# Fitting a helical minibinder to an RloB-like protein

A methionine on a strand of the RloB-like protein from Eubacteriales marked the heart of this site. It belonged to a hydrophobic patch bordered by an acidic loop and a helix bearing leucines and basic residues.

The target sequence: MAKGSERRFQDKQRGKVRRKRKPVVLLVAEGQNKTEKNYFQHFSTPESKYAVKVVSRGETSPQGMLDALKRECVEEDLSDTEDMAGVILDLDCSQERAKQLRDLLSQEEYKHYKAVASNPCFEVWFVAHFHELRGTYSGSSQVLEDLKHQIPDYDKGRDCYRKLKDHTQEAIERCKAKERQYKDFDWPSVECNPRTDVARLVELLQKSETKSC

The starting minibinder, 70 residues long: STEEQARELLEAYAERIEDLFERVARALRRSGGNPAALRRIIEEFEEELEELEDRFEDMLAWLAILDDYQ

The binder met the target with two helices and a C-terminal tail, its Trp62 resting against that methionine, Met84. A script chose the substitutions, making each variant from the best design so far. All structures and outcomes here were computed, and none was verified by measurement.

## 1. Positions 8 and 48

Binder glutamate 8, on the first helix near the like-charged target Asp80, went to glutamine, and glutamate 48, which had no lasting partner, to aspartate. Computed binding was essentially unchanged, and neither was kept. Gln8 only grazed target Thr81, and Asp48 stayed unengaged, suggesting that the repulsion had cost little.

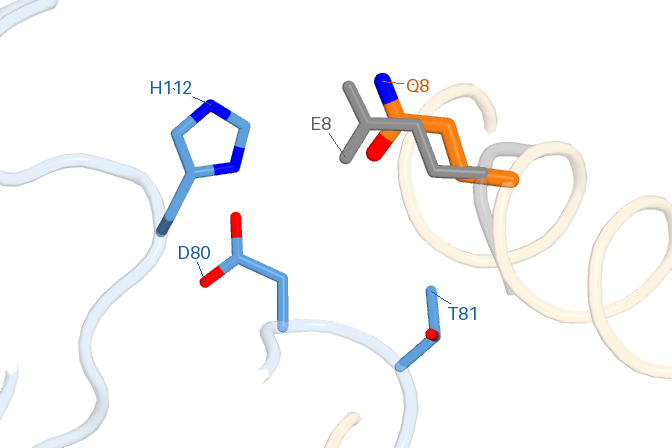
Glutamate 8 (gray) to glutamine (orange), with target Asp80, Thr81 and His112 in blue. In every panel, a dashed line is a polar contact in that particular model; the discussion ignores those that don't recur across predictions.

## 2. Positions 5 and 69

Glutamine 5 went to tyrosine, and tyrosine 69, in the tail, to asparagine. The glutamine had touched target His112 and hydrogen-bonded to the Lys111 backbone, while Tyr69 had leaned on target Trp187. The variant scored above the starting design and replaced it.

Tyr5 lay against target Asp80 and His112 and bonded to the Asp80 backbone. Asn69 still met Trp187 and added a hydrogen bond to target Arg195. Both combined packing with a polar contact, so either could have helped.

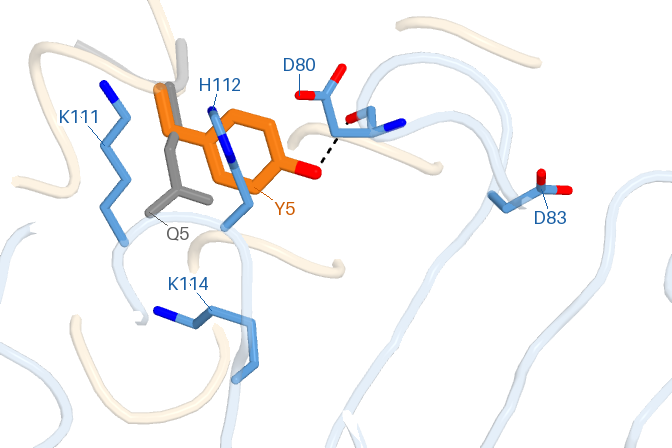
Glutamine 5 to tyrosine, beside target Asp80, Lys111 and His112.

## 3. Positions 44 and 66

Leucine 66, a tail residue resting on target Trp187 and Pro188, changed to glutamine, and the unengaged glutamate 44 to aspartate. Computed binding went up, and both were carried forward.

Gln66 hydrogen-bonded to target Asp197 and the Ala115 backbone, while Asp44 touched nothing consistently. Binder Asp68 gained a salt bridge to target Arg195, although two on the second helix lapsed. The amide probably helped by satisfying polar groups that leucine could not.

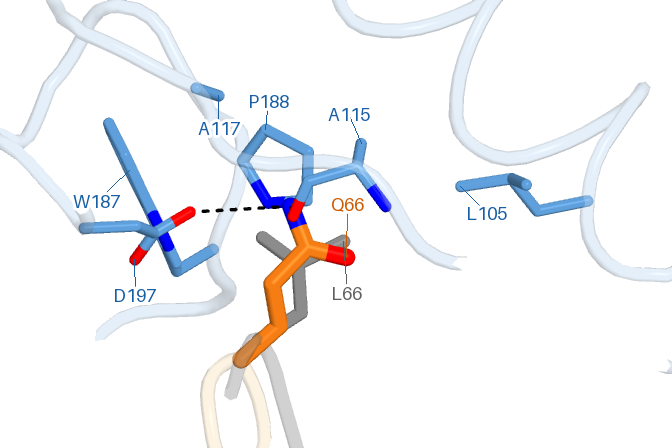
Leucine 66 to glutamine, among target Ala115, Trp187, Pro188 and Asp197.

## 4. Positions 9 and 23

On the first helix, leucine 9, which touched target Thr81, went to tyrosine, as did the unpartnered arginine 23. The result was a predicted loss, and the pair was dropped.

Tyr9 stayed on Thr81, and Tyr23 reached target Phe9 and Gln13. The binder shifted, however, and its salt bridge to target Arg195 broke. The new packing may have come at the expense of the overall fit.

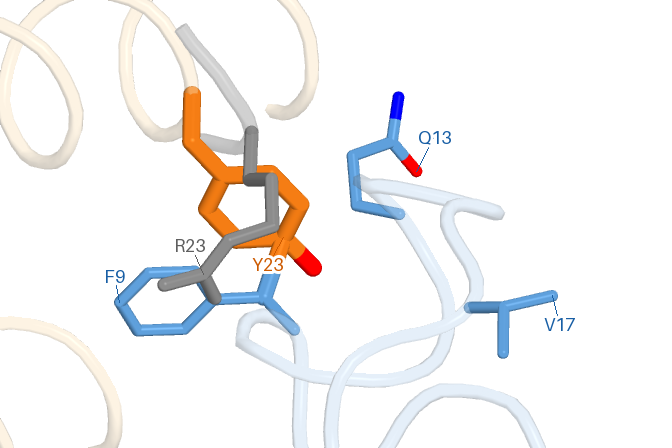
Arginine 23 to tyrosine, with target Phe9, Gln13 and Val17.

## 5. Positions 63 and 66

Leucine 63, on the second helix and just brushing target Lys114, went to arginine. Glutamine 66, bonded to target Ala115 and Asp197, went to valine. Computed binding went down sharply, and neither was retained.

The binder moved, with Val66 settling on target Trp187 without the glutamine's hydrogen bonds. Arg63 bonded to the target Lys111 backbone but brought positive charge close to Lys114. Lost bonds and repulsion could both have contributed.

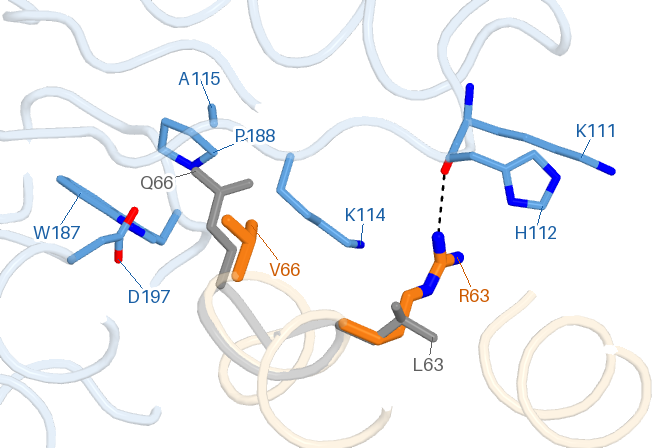
Glutamine 66 to valine and leucine 63 to arginine, near target Lys114, Ala115, Trp187 and Asp197.

## 6. Positions 63 and 66 again

From the same starting contacts, leucine 63 went to phenylalanine and glutamine 66 to tyrosine. This variant scored far below the best design so far and was discarded.

Phe63 lay along target Lys114, while Tyr66 exchanged the hydrogen bonds for contact with target Leu105 and Pro188. Leucine, valine and tyrosine at 66 had all appeared in poorer designs than glutamine, which pointed to the amide, although no variant changed it alone.

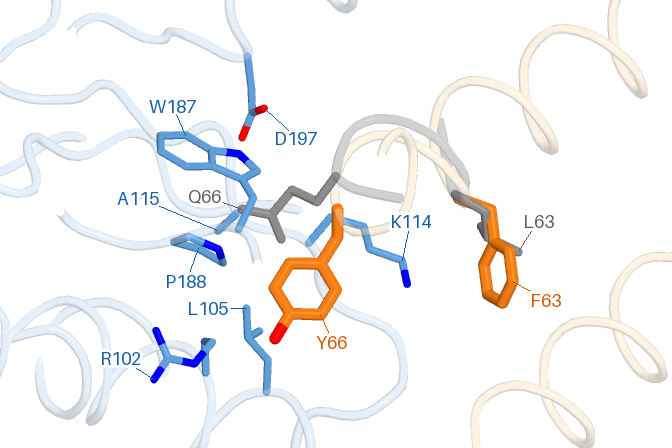
Glutamine 66 to tyrosine and leucine 63 to phenylalanine, with target Leu105, Lys114, Pro188 and Asp197.

## 7. Positions 27, 55 and 68

Alanine 27 went to glutamate, arginine 55 to histidine and aspartate 68 to asparagine. Ala27 had no partner, and Asp68 paired with target Arg195. Arg55, on the second helix, lay across target Pro23, Lys49 and Tyr50, bonding to Tyr50 and the Glu82 backbone. The predicted effect was positive, and all three stayed.

His55 preserved the backbone bond and much of the packing, Asn68 touched target Glu179, and Glu27 remained free. A compact, largely neutral ring may suit the neighborhood of Lys49 better than arginine, but the contacts gave no clear explanation.

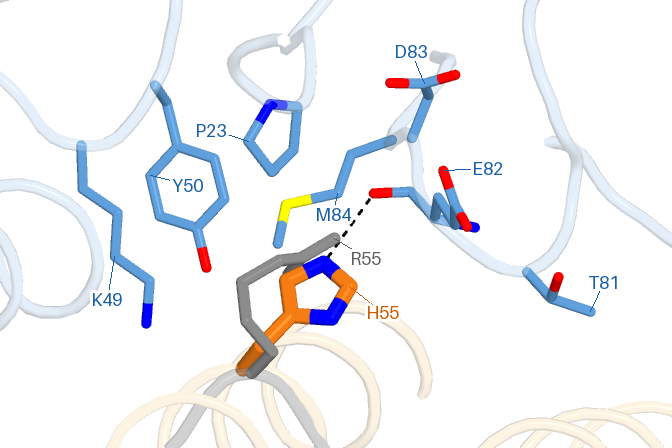
Arginine 55 to histidine, among target Pro23, Lys49, Tyr50 and Glu82.

## 8. Positions 12, 61 and 63

Alanine 12, against target Thr81, went to tyrosine, and alanine 61, scarcely reaching target Leu204, to leucine. Leucine 63, by now seated on target Lys114, went to isoleucine. A predicted gain made this the best design so far.

Tyr12 covered target Thr81 and Glu82 and hydrogen-bonded to the latter, while binder Tyr13 gained a bond to the Thr81 backbone. Leu61 met target Lys207, and Ile63 kept the leucine's contacts. Enlarging the two alanines plausibly filled space at the rim, though no single substitution could be credited.

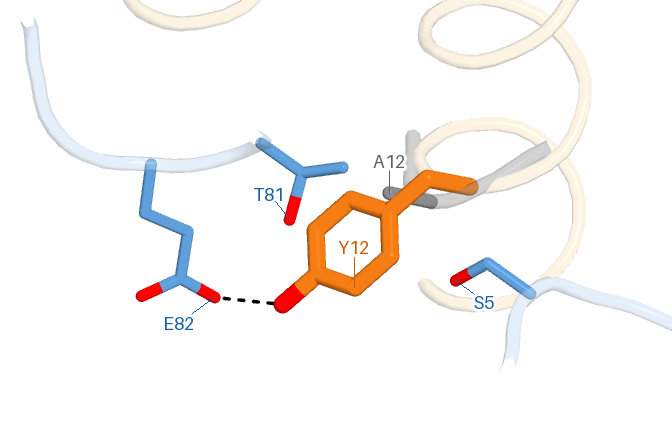
Alanine 12 to tyrosine, beside target Ser5, Thr81 and Glu82.

## 9. Positions 62 and 65

Tryptophan 62 went to leucine and isoleucine 65 to phenylalanine. The indole had covered target Met84, Ala85, Gly86, Lys114, Val116 and Leu201, and Ile65 had rested on target Arg200 and Leu201. The predicted loss was large, and the variant was set aside.

The binder could no longer be placed reliably, so no new contacts could be read. Leucine was probably too small for that broad surface, where glycine leaves room for a flat ring, but Phe65 may have shared the blame.

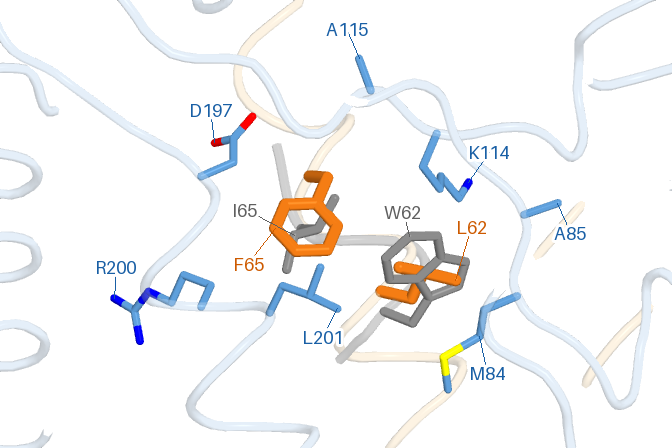
Tryptophan 62 to leucine and isoleucine 65 to phenylalanine, with target Met84, Lys114, Arg200 and Leu201.

## 10. Positions 15 and 63

Glutamate 15, hydrogen-bonded to the backbone of target Gly4, was shortened to aspartate, and isoleucine 63, on target Lys114, went to methionine. Computed binding went down, so both were left behind.

Asp15 lost touch with Gly4, whereas Met63 kept the isoleucine's contacts. The shorter reach or methionine's greater flexibility might have been responsible.

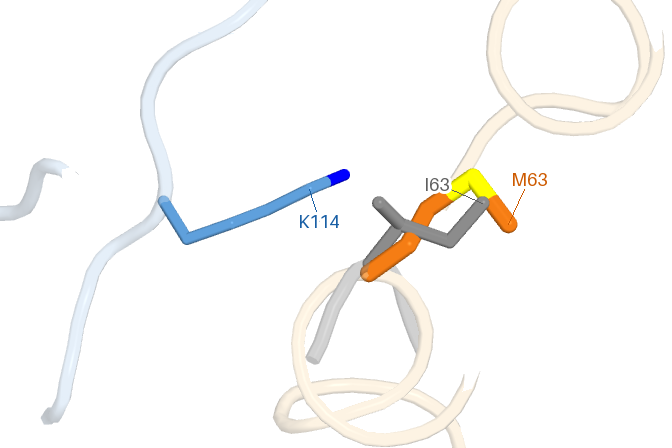
Isoleucine 63 to methionine, next to target Lys114.

## 11. Positions 59, 65 and 70

Methionine 59, stretched along target Thr81 through Met84, went to isoleucine. In the tail, isoleucine 65 went to valine and glutamine 70 to histidine; both had touched target Arg200, and Ile65 also Leu201. The predicted effect was strongly negative, and none was kept.

Ile59 reached only target Glu82 and Met84, Val65 merely skimmed the surface, and His70 disengaged. Packing thinned at all three positions, a likely reason for the size of the loss.

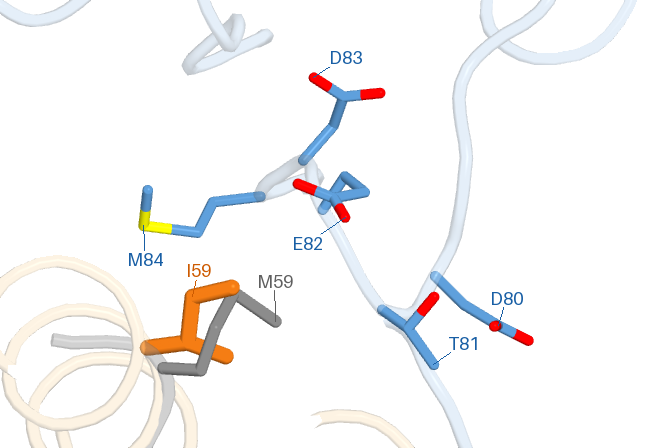
Methionine 59 to isoleucine, along target Asp80 through Met84.

## 12. Positions 16 and 57

Arginine 16, by then without a stable partner, went to histidine, and glutamate 57, salt-bridged to target Lys207, to asparagine. The variant scored below the best design so far and was dropped.

Neither new side chain engaged the target, and binder Asp58 also lost its bridge to Lys207. Leaving that lysine without either acid was the likeliest cost.

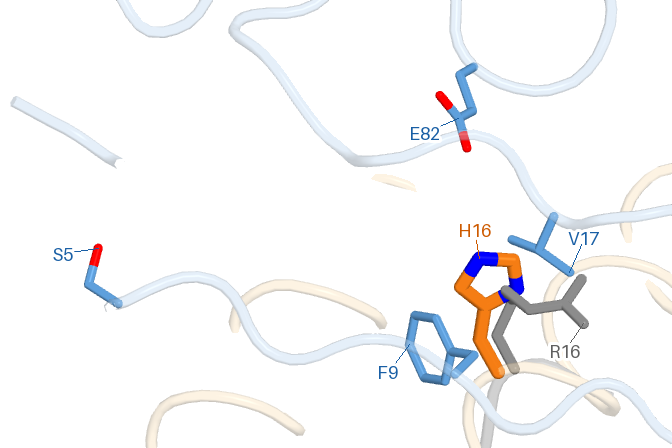
Arginine 16 to histidine, with target Ser5, Phe9, Val17 and Glu82.

## 13. Positions 5, 13 and 58

Tyrosine 5 went to threonine, and tyrosine 13 and aspartate 58 each to glycine. The tyrosines had bonded to the target backbone at Asp80 and Thr81. Asp58 had bridged target Lys49 and Lys207 and hydrogen-bonded to Tyr50 and Ser208. Computed binding went down steeply, and the variant was discarded.

Thr5 and Gly58 made only glancing contact, and Gly13 none that lasted. The vanished polar network probably mattered, and glycines may also have loosened both helices.

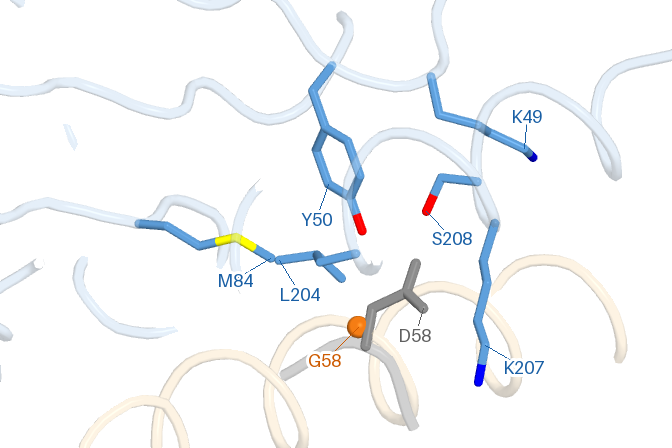
Aspartate 58 to glycine, among target Lys49, Tyr50, Lys207 and Ser208.

## 14. Positions 5 and 65

Tyrosine 5, against target Asp80, His112 and Lys114, went to leucine, and isoleucine 65, on target Arg200 and Leu201, to phenylalanine. This brought a predicted loss, and neither was adopted.

Leu5 touched target Lys111 and His112 but lacked the bond to Asp80. Phe65 spread onto target Lys114 and Asp197, while binder Trp62 came away from Leu201 and binder Ile63 stopped packing against Lys114. The larger ring seemed to gain contacts by crowding its neighbors.

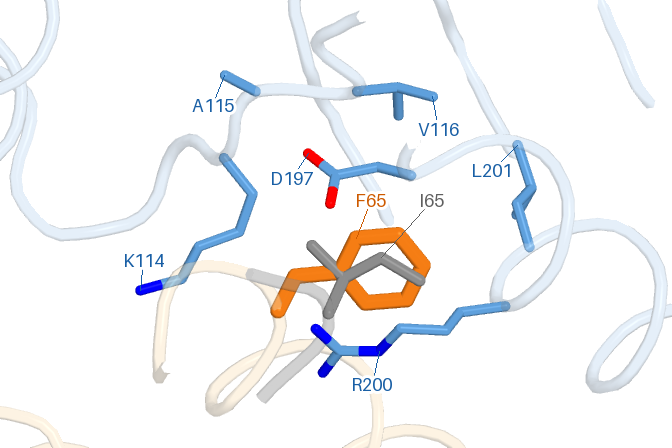
Isoleucine 65 to phenylalanine, with target Lys114, Asp197, Arg200 and Leu201.

## 15. Positions 15 and 54

Glutamate 15, on target Gly4, went to lysine, as did aspartate 54, which hovered near target Lys49, Lys207 and Lys211. Computed binding held about level, and the best design so far stood.

Lys15 let go of Gly4. Lys54 bonded to the Lys207 backbone, while binder Glu57 and Leu61 lost their respective salt bridge and packing there. Either gains and losses cancelled, or these peripheral contacts counted for little.

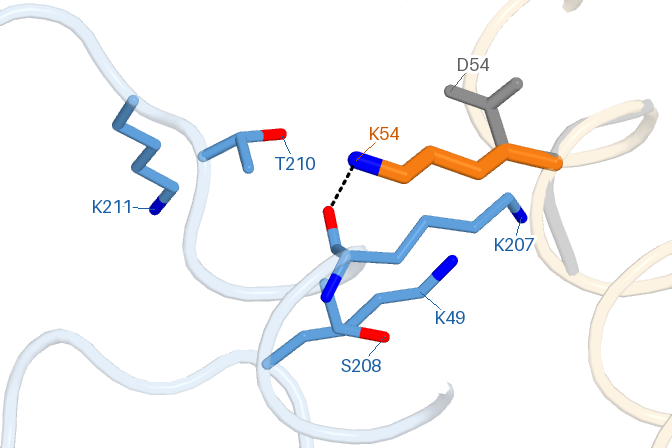
Aspartate 54 to lysine, near target Lys49, Lys207 and Lys211.

## 16. Positions 55, 59 and 65

Histidine 55 went to phenylalanine, methionine 59 to histidine and isoleucine 65 to aspartate. His55 had sat among target Pro23, Lys49, Tyr50 and Glu82, Met59 along target Thr81 through Met84, and Ile65 on target Arg200 and Leu201. The variant scored far below the best design so far and was not kept.

No dependable placement emerged. A carboxylate beside Leu201 and rigid rings at the other two positions were plausible, but inseparable, causes.

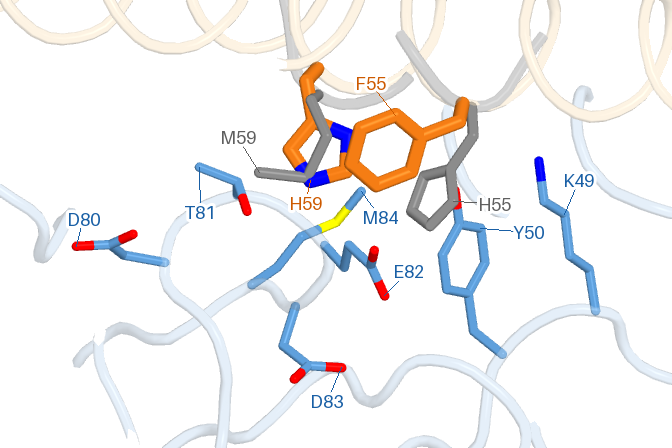
Histidine 55 to phenylalanine and methionine 59 to histidine, overlaid on the earlier design's pose near target Tyr50, Glu82 and Met84.

## 17. Positions 9 and 58

Leucine 9, on target Thr81, went to phenylalanine, and aspartate 58, between target Lys49 and Lys207, to tyrosine. The predicted effect was negative, and both were dropped.

Phe9 found no new partner. Tyr58 packed against the aspartate's former partners and bonded to the Lys207 backbone, but both salt bridges were gone, and binder His55 left target Pro23 and Tyr50. Bulk apparently could not stand in for charge.

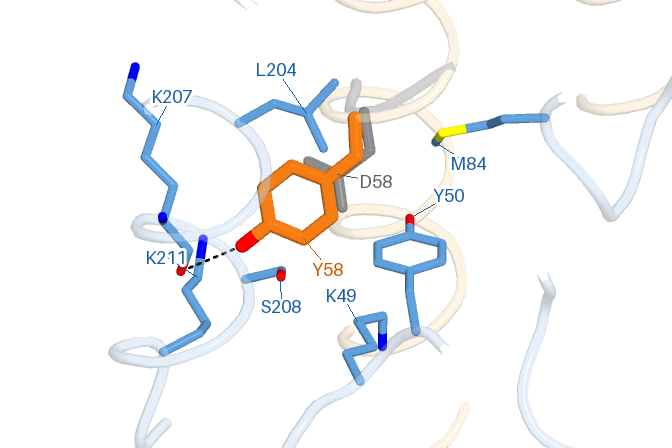
Aspartate 58 to tyrosine, among target Lys49, Tyr50, Leu204 and Lys207.

## The resulting design

Variant 8, which also carried the substitutions of variants 2, 3 and 7, was the best overall. It scored far above the start, with a confidently predicted interface.

Its sequence: STEEYARELLEYYAERIEDLFERVARELRRSGGNPAALRRIIEDFEEELEELEDHFEDMLLWIAIQDNNQ

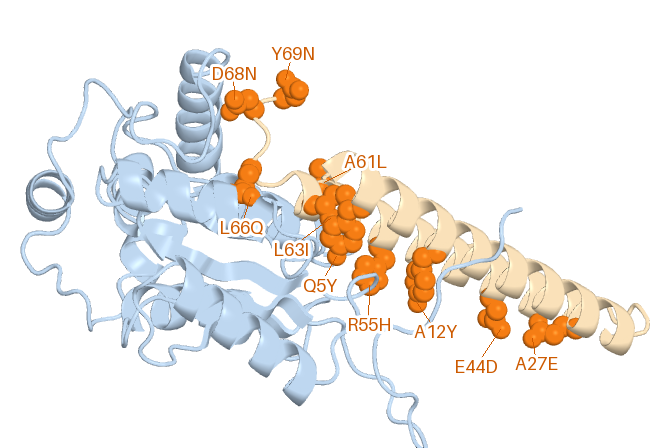
The whole complex, with the target pale blue, the binder pale orange and side chains that differ from the start as orange spheres.

## What this target wants from a binder

Because substitutions always came in groups, the preferences of single positions remained inferences. The predictions favored a hydrophobic center on the binder: a broad tryptophan at 62 over the target's strands, a long, flexible methionine at 59 beside target Met84, and a medium-sized isoleucine at 65 on target Leu201. Alongside, they favored aspartate at 58 between target Lys49 and Lys207, supported by glutamate at 57 and histidine at 55.

At the edges, they favored side chains that both pack and hydrogen-bond, notably binder tyrosines at 5, 12 and 13 along the target's acidic loop. Glutamine was preferred at 66, although in the final model it kept only its packing against target Ala115.

They argued against shrinking the central side chains, putting a ring or a charge at 65, removing the acid at 58, bringing a positive charge up to target Lys114, and adding aromatic bulk that displaces contacts already in place.